Biochemist: The target is a bacterial MmcQ/YjbR family DNA-binding protein: MATRKLSLATIRRTVSALPGVEEGTSYGTPAWRYKGKLLARLHQDGRSVVLKVGNETRDHLLQAGSDTFFITDHYVSYPMVLARVDRLSAVDLKKLLLRAIETTQR

The starting nanobody, numbered sequentially along its chain, is: QVQLVESGGGLVQPGGSLRLSCAASRSILSSYDVGWYRQAPGKERESVASHYRDGSTYYADSVKGRFTISRDNAKNTVYLQMNSLKPEDTAVYYCTTHSEDERYESWGQGTQVTVSS

Computed backbone of the complex, before any changes:
Amino acid sequence: MATRKLSLATIRRTVSALPGVEEGTSYGTPAWRYKGKLLARLHQDGRSVVLKVGNETRDHLLQAGSDTFFITDHYVSYPMVLARVDRLSAVDLKKLLLRAIETTQR
Amino acid sequence: QVQLVESGGGLVQPGGSLRLSCAASRSILSSYDVGWYRQAPGKERESVASHYRDGSTYYADSVKGRFTISRDNAKNTVYLQMNSLKPEDTAVYYCTTHSEDERYESWGQGTQVTVSS
């Protein structure tokens, strides 16, 4: 079954359900922060979301073999993973944002 | 605070080339990712290219193979070489600096590029 594409509106709706999250910009695109620290941003390509989930979670997501998650050379040294909005569900986005909040509080 | 000043814009024929420059006010470009964005009249601002401080790059699909971003940290300067220009490349081009983890971003005032016969 095809996964619905996440739109910016759906991302915003998902984020608004998480208390304490502020929207701003980063790299000229929407970005979301918790207590001043980045959780996620729309990549400047307009079709990927950057998620600050921590190295362990990132490595597990990359090893799962899904086409949804990837990194580019730039992200090798960051605790971040990219996800294709045309493959990431709103449910999984919410789970990953909650994981990102947990990582920020450490 | 870093100030960014773009130059090198102008009028050019379709198929022509132009090189944009962006001078930074301080020797700090090695600490930031840099990029070029553009905005045409009546359109939203879009990312054109990024040169990350680690040396890797990003290009929008509409400019891949035609534009090349580079930086010279010793000269505090970022460049955008634009080849095979098309009328749809007409826009104000902005130089920017960014960081992944910090709430930091700086923008120049822009330089006009017009591609027309």

Structural biologist: All structures and binding changes here come from computed predictions, not measurements.

Biochemist: The first round edits the nanobody's Tyr58 to Phe, in CDR2. Is that an upgrade or a downgrade?

Structural biologist: Neither; a predicted sideways move. Both rings rest against the target's His43, Gln44 and Asp45, so the hydroxyl seems dispensable. Tyr58 stays.

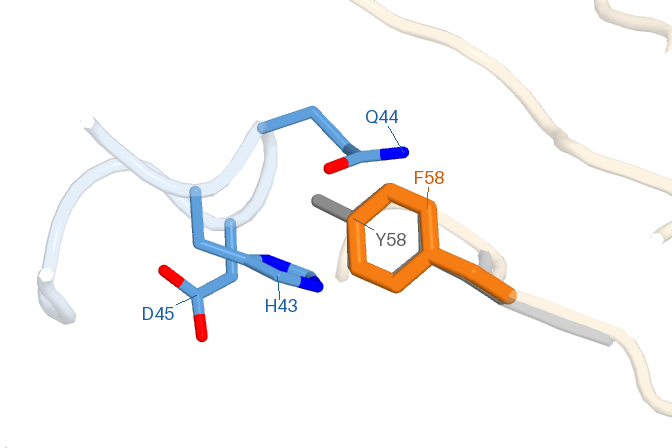
Tyr58 to Phe beside target His43, Gln44 and Asp45, with the old side chain gray, the new one orange and target residues blue. These views use one predicted model apiece and draw its polar contacts as dashes; the discussion ignores those that don't recur across predictions.

Biochemist: Does Ser56 to Asn, also in CDR2, improve complementarity?

Structural biologist: Yes, predicted binding improves. Serine only grazes the target's Asp73 and His74, while the longer asparagine settles against both. The binder's Asp54 also closes onto that histidine, though its Glu100 loses touch with target Met80. The snugger fit around His74 probably explains the gain, and Asn56 is carried forward.

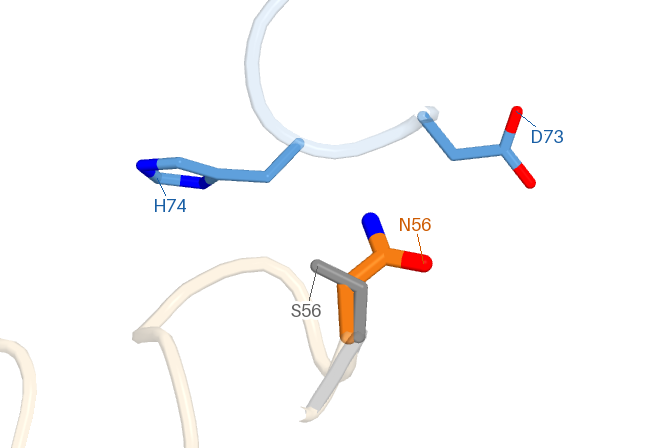
Ser56 to Asn, with target Asp73 and His74.

Biochemist: With Glu100 to Ser in CDR3, does the variant bind more tightly than the best design so far?

Structural biologist: No, far less tightly in the prediction. Glutamate forms a salt bridge with the target's Arg41, hydrogen-bonds to its His74 and Tyr75, and lies against those rings, Tyr27 and Tyr78. Its backbone also bonds to Tyr27. Serine, short and uncharged, keeps no stable contact, so Glu100 stays.

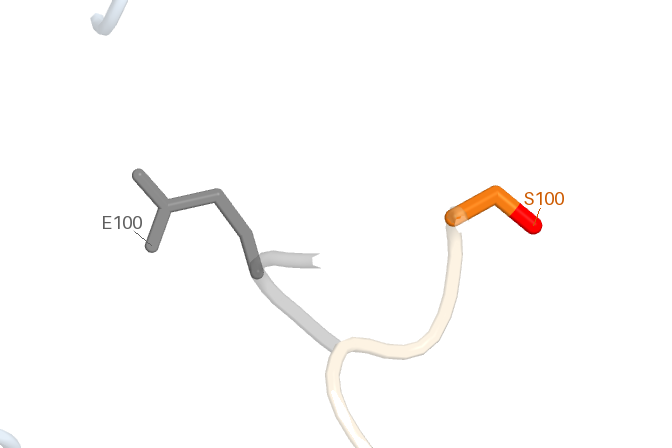
Glu100 to Ser, with the old binder laid onto the new pose and no target residue near enough to draw.

Biochemist: Before I order Ser99 to Asn, next door in CDR3, does it hurt binding?

Structural biologist: Yes, predicted binding suffers. Either residue merely brushes the target's Ser26 and Tyr27, and the binder's Glu102 even gains a backbone hydrogen bond to target Arg33. The contacts don't explain the loss. We keep serine.

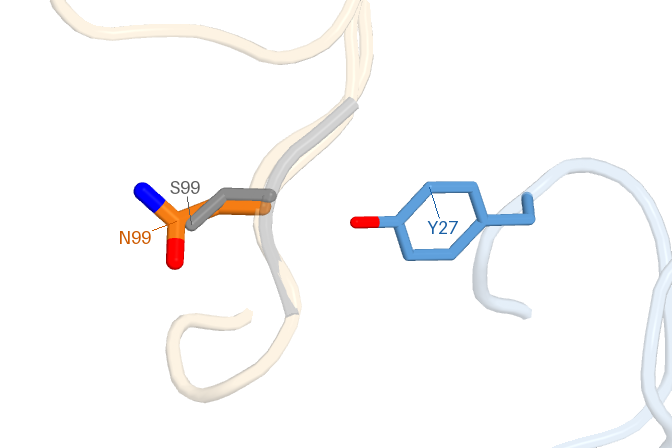
Ser99 to Asn, near target Tyr27.

Biochemist: Would Ser99 to Thr give me a better binder than I have now?

Structural biologist: No, a predicted equivalent. Threonine skims the same target residues, Ser26 and Tyr27. The position may prefer a small hydroxyl side chain to an amide, but the extra methyl brings no evident benefit, and Ser99 remains.

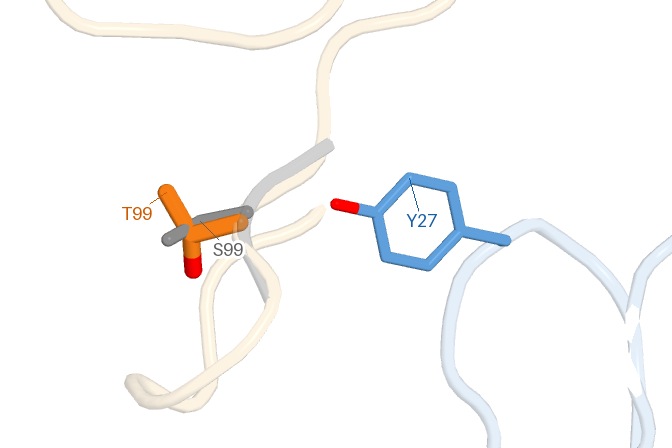
Ser99 to Thr, near target Tyr27.

Biochemist: Is Asp101 to Lys, in CDR3, likely to hurt the interaction?

Structural biologist: Yes, it is predicted to hurt. Aspartate pairs with the target's Lys52, whereas lysine brings a like charge and finds no lasting partner. Contacts also reshuffle around target Tyr27, which loses its bond to the binder's Glu100 backbone. The broken salt bridge is the likely cause, and the edit is dropped.

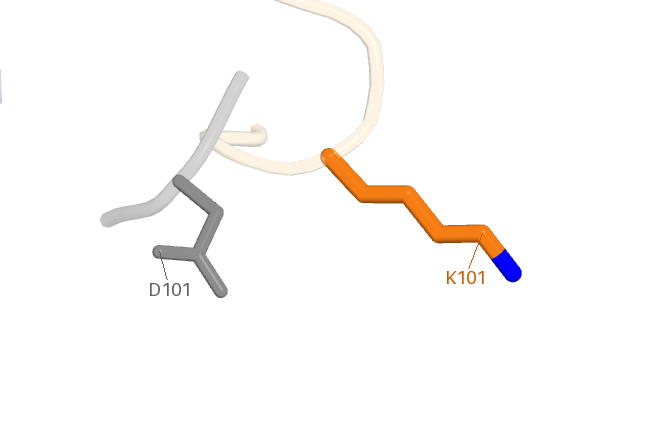
Asp101 to Lys, with the old binder laid onto the new pose and no target residue within drawing range.

Biochemist: Is Tyr52 to Asn, in CDR2, an upgrade or a downgrade?

Structural biologist: A large predicted downgrade. Tyrosine hydrogen-bonds to the target's Gln44 and leans on its His74. With asparagine, the nanobody cannot be placed reliably, so there are no new contacts to read. Presumably a short amide cannot span those residues as the ring does. Tyr52 stays.

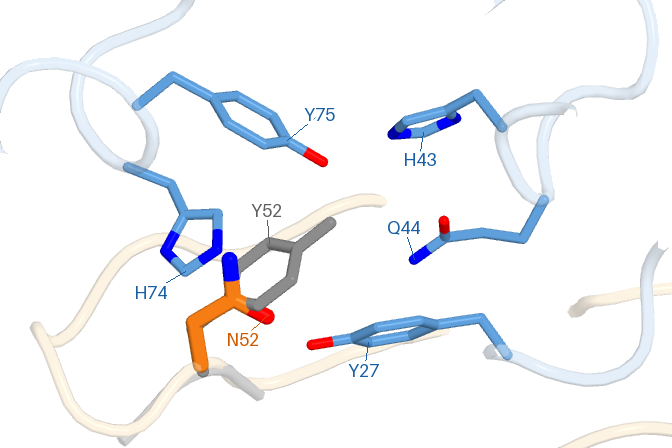
Tyr52 to Asn, laid onto the earlier design's pose, with target Tyr27, His43, Gln44, His74 and Tyr75.

Biochemist: Does Asp54 to Ser, in the same loop, improve complementarity?

Structural biologist: No, predicted binding worsens sharply. Aspartate sits against the target's His74 and hydrogen-bonds to it, while serine hardly reaches it. The binder's Asn56 also loses its hold on target Asp73 and His74, suggesting that the aspartate steadies this stretch of loop. We keep Asp54.

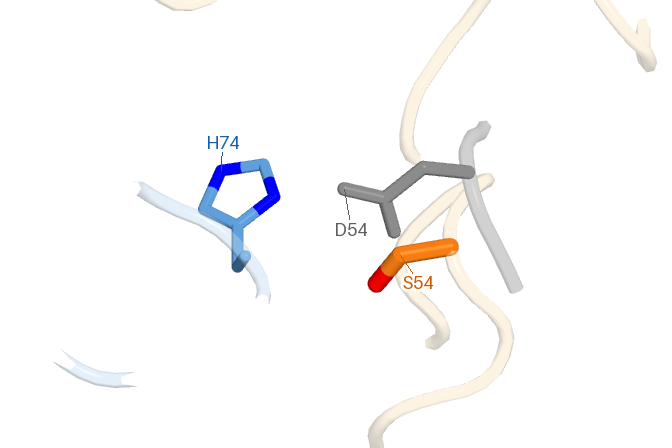
Asp54 to Ser, beside target His74.

Biochemist: Does Ser50 to Gly, also in CDR2, bind more tightly than the best design so far?

Structural biologist: No, much less tightly, by prediction. Serine hydrogen-bonds to the target's Gln44, and the glycine variant has no trustworthy binding position. Losing the hydroxyl may be responsible, and glycine could also loosen the backbone. Ser50 is retained.

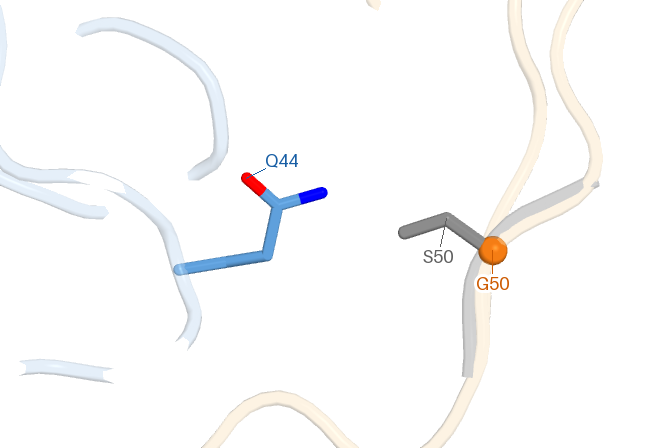
Ser50 to Gly, laid onto the earlier design's pose, with target Gln44.

Biochemist: Before Asp54 to His goes on the order sheet, does it hurt binding?

Structural biologist: Yes, predicted binding suffers badly. Histidine gives up aspartate's hydrogen bond and close fit with the target's His74, and only grazes target Ser77. The binder's Asn56 comes away from His74 too. A polar ring seems a poor substitute for a compact carboxylate, so aspartate stays.

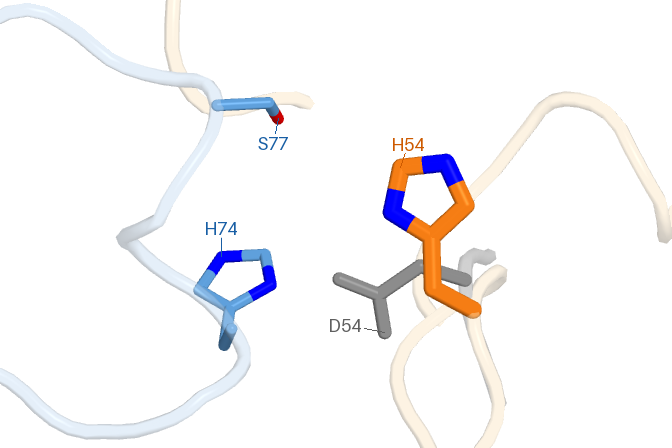
Asp54 to His, with target His74 and Ser77.

Biochemist: Would ordering Glu100 to Met give me a better binder?

Structural biologist: No, a far worse one in the prediction. Methionine has similar reach and nestles against the target's Tyr27, Leu38 and Met80, but the salt bridge to its Arg41 and hydrogen bonds to its His74 and Tyr75 vanish. Hydrophobic contact apparently cannot replace that polar network. Glu100 remains.

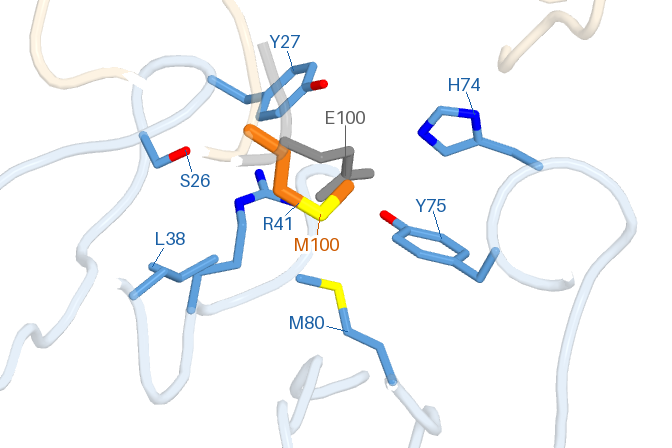
Glu100 to Met, among target Tyr27, Leu38, Arg41, His74, Tyr75 and Met80.

Biochemist: Is Asp101 to Glu likely to hurt the interaction?

Structural biologist: No, it is predicted to help. Glutamate keeps the salt bridge with the target's Lys52, now lies against its Tyr78 and Met80, and makes a backbone hydrogen bond to its Arg33. The extra methylene seems to improve the fit while preserving the charge. Glu101 joins Asn56 in the best design so far.

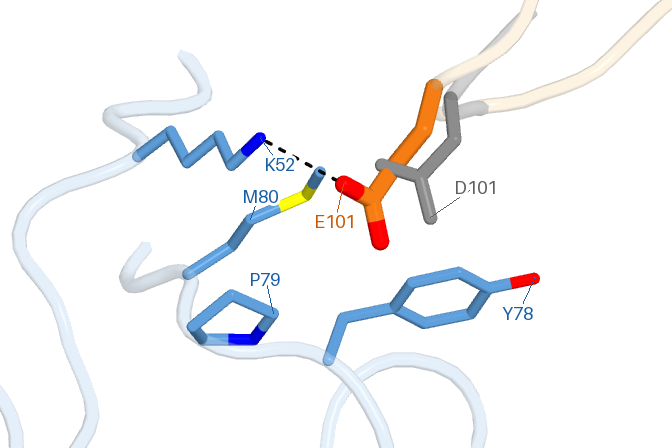
Asp101 to Glu, with target Lys52, Tyr78, Pro79 and Met80.

Biochemist: What about Glu105 to Gln, late in CDR3: upgrade or downgrade?

Structural biologist: A steep predicted downgrade. Both side chains make only glancing contact with the target's Thr25, Ser26, Tyr27 and Gly28. The edit removes a charge while keeping the shape, but the contacts do not reveal why that matters. Glu105 stays.

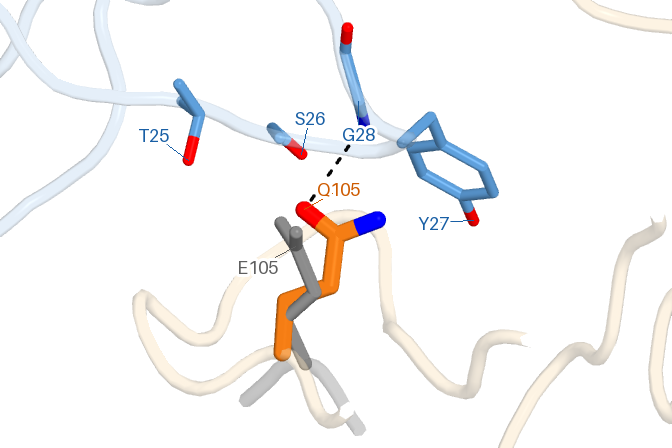
Glu105 to Gln, alongside target Thr25, Ser26, Tyr27 and Gly28.

Biochemist: Does Asp54 to Leu improve complementarity?

Structural biologist: No, modelled binding worsens greatly. Leucine branches like aspartate, but its side chain cannot hydrogen-bond to the target's His74, and it makes no persistent contact. Alongside serine and histidine, this suggests the site wants the carboxylate itself. Asp54 is kept.

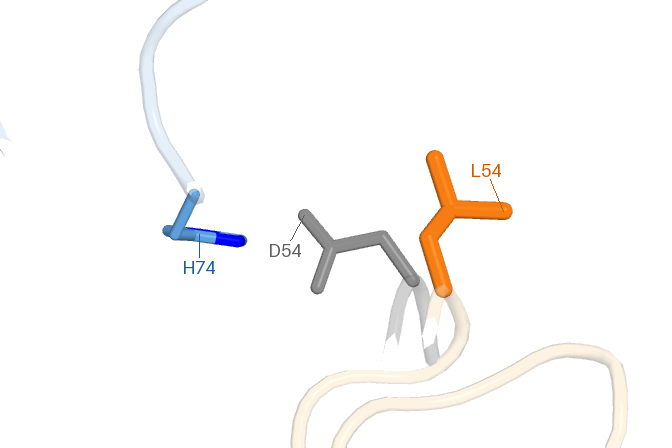
Asp54 to Leu, near target His74.

Biochemist: Does Ser50 to Pro bind more tightly than the best design so far?

Structural biologist: No, far less tightly, as predicted. Proline touches the target's Gln44 without serine's hydrogen bond. The binder's Ser47 loses Gln44, its Asp54 loses the bond to target His74, and its Asn56 leaves target Asp73, despite gains at target Tyr27 and Gly28. As with glycine, the missing hydroxyl or an altered backbone could be to blame. Serine stays.

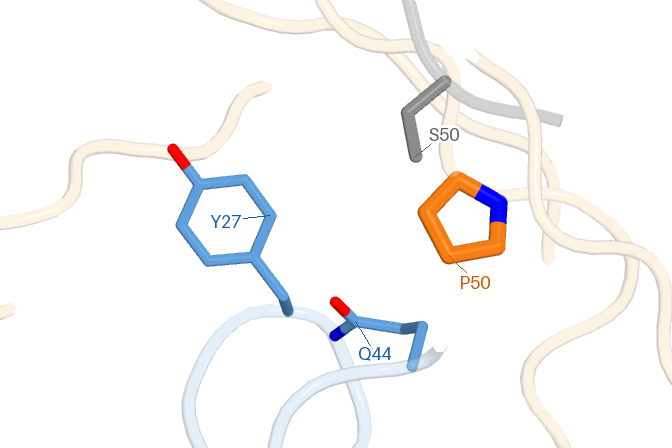
Ser50 to Pro, with target Tyr27 and Gln44.

Biochemist: Before I order Glu100 to Asp, will it hurt binding?

Structural biologist: Yes, predicted binding suffers severely. Aspartate keeps the charge but just skims the target's Ser26, Tyr27 and Leu38, forfeiting the links to its Arg41, His74 and Tyr75. The binder's Glu101 also slips off target Tyr78. Taken with serine and methionine, this implies that both length and charge matter, so Glu100 remains.

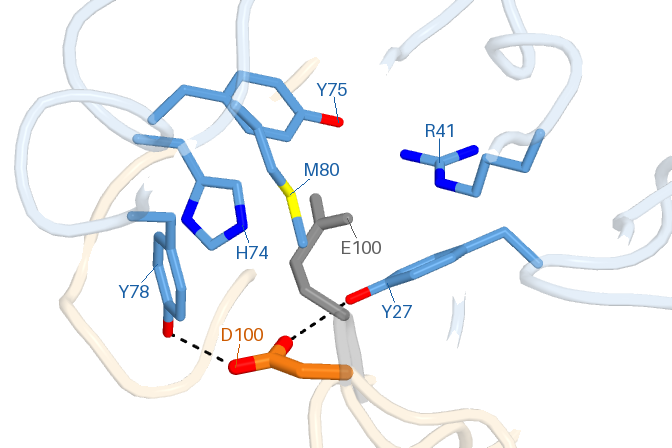
Glu100 to Asp, with target Tyr27, Arg41, His74, Tyr75, Tyr78 and Met80.

Biochemist: Would Asp33 to Tyr, in CDR1, give me a better binder?

Structural biologist: No, an equivalent one by prediction. Aspartate touches and hydrogen-bonds to the target's Tyr27; tyrosine rests against it without the bond. The nanobody also sits differently, so this is weak evidence that the two are interchangeable. We keep Asp33.

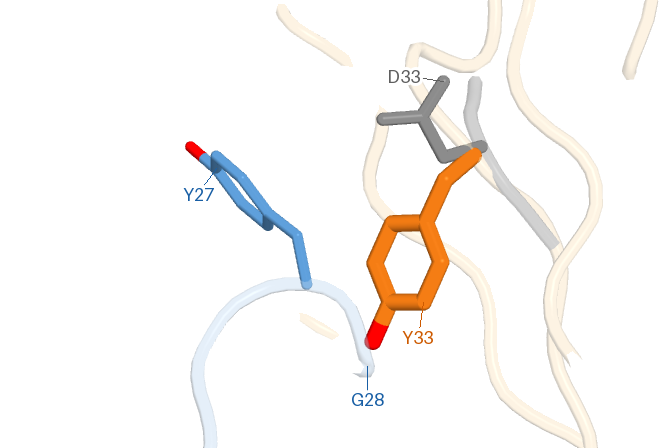
Asp33 to Tyr, with the old binder laid onto the new pose, near target Tyr27 and Gly28.

Biochemist: Is Glu105 to Asp likely to hurt the interaction?

Structural biologist: Yes, it is expected to hurt a great deal. Where glutamate only brushes the target, aspartate presses against its Thr25, Ser26 and Tyr27, with hydrogen bonds to Thr25 and the backbone of Tyr27 and Gly28. Yet the binder's His98 and Glu100 lose their bonds to Tyr27, and its Asp54 fits less closely against target His74. The new contacts may displace more valuable ones, though that would not explain the glutamine result. Glu105 stays.

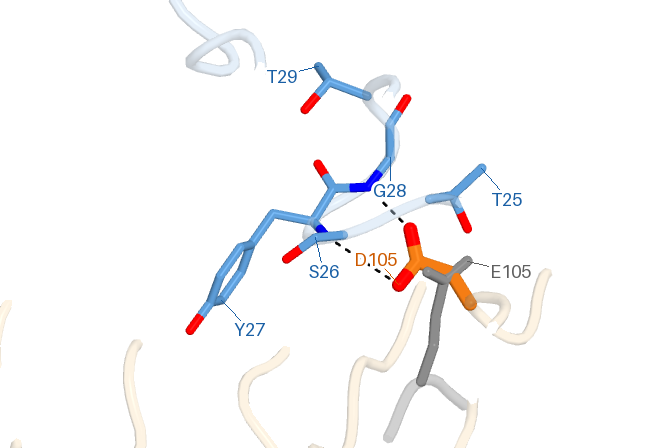
Glu105 to Asp, with target Thr25, Ser26, Tyr27, Gly28 and Thr29.

Biochemist: Which design comes out best overall?

Structural biologist: The one carrying Ser56 to Asn and Asp101 to Glu. It is predicted to bind far better than the start, with a confidently modelled interface. Its sequence is: QVQLVESGGGLVQPGGSLRLSCAASRSILSSYDVGWYRQAPGKERESVASHYRDGNTYYADSVKGRFTISRDNAKNTVYLQMNSLKPEDTAVYYCTTHSEEERYESWGQGTQVTVSS

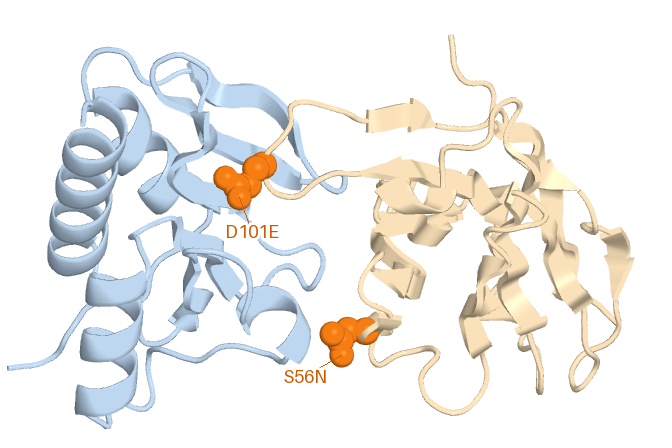
The final complex, with the target pale blue, the binder pale orange and the side chains that differ from the start as orange spheres.

Biochemist: So what does this target want from a binder?

Structural biologist: In CDR3, the predictions favor long acidic side chains: Glu100 to reach the target's Arg41, His74 and Tyr75, and Glu101 to pair with its Lys52 while lying against Tyr78 and Met80. They also favor Glu105, for unclear reasons, and serine or threonine at 99.

In CDR2, they favor a precise polar fit around the target's Gln44 and His74: a small hydroxyl from Ser50, a bridging ring from Tyr52, a short carboxylate from Asp54 and an amide from Asn56. Position 58 accepts tyrosine or phenylalanine.

The binder's Asp33, Tyr37 and His98 also hold target Tyr27, while its Asp61 and Arg103 pair with target Arg47 and Glu22. Of those binder positions, only 33 is tested here.

The predictions argue against shortening or neutralizing Glu100 or Glu105, putting a positive charge at 101, or giving up the CDR2 hydrogen bonds. They also warn against counting on new contacts when established ones are lost in exchange.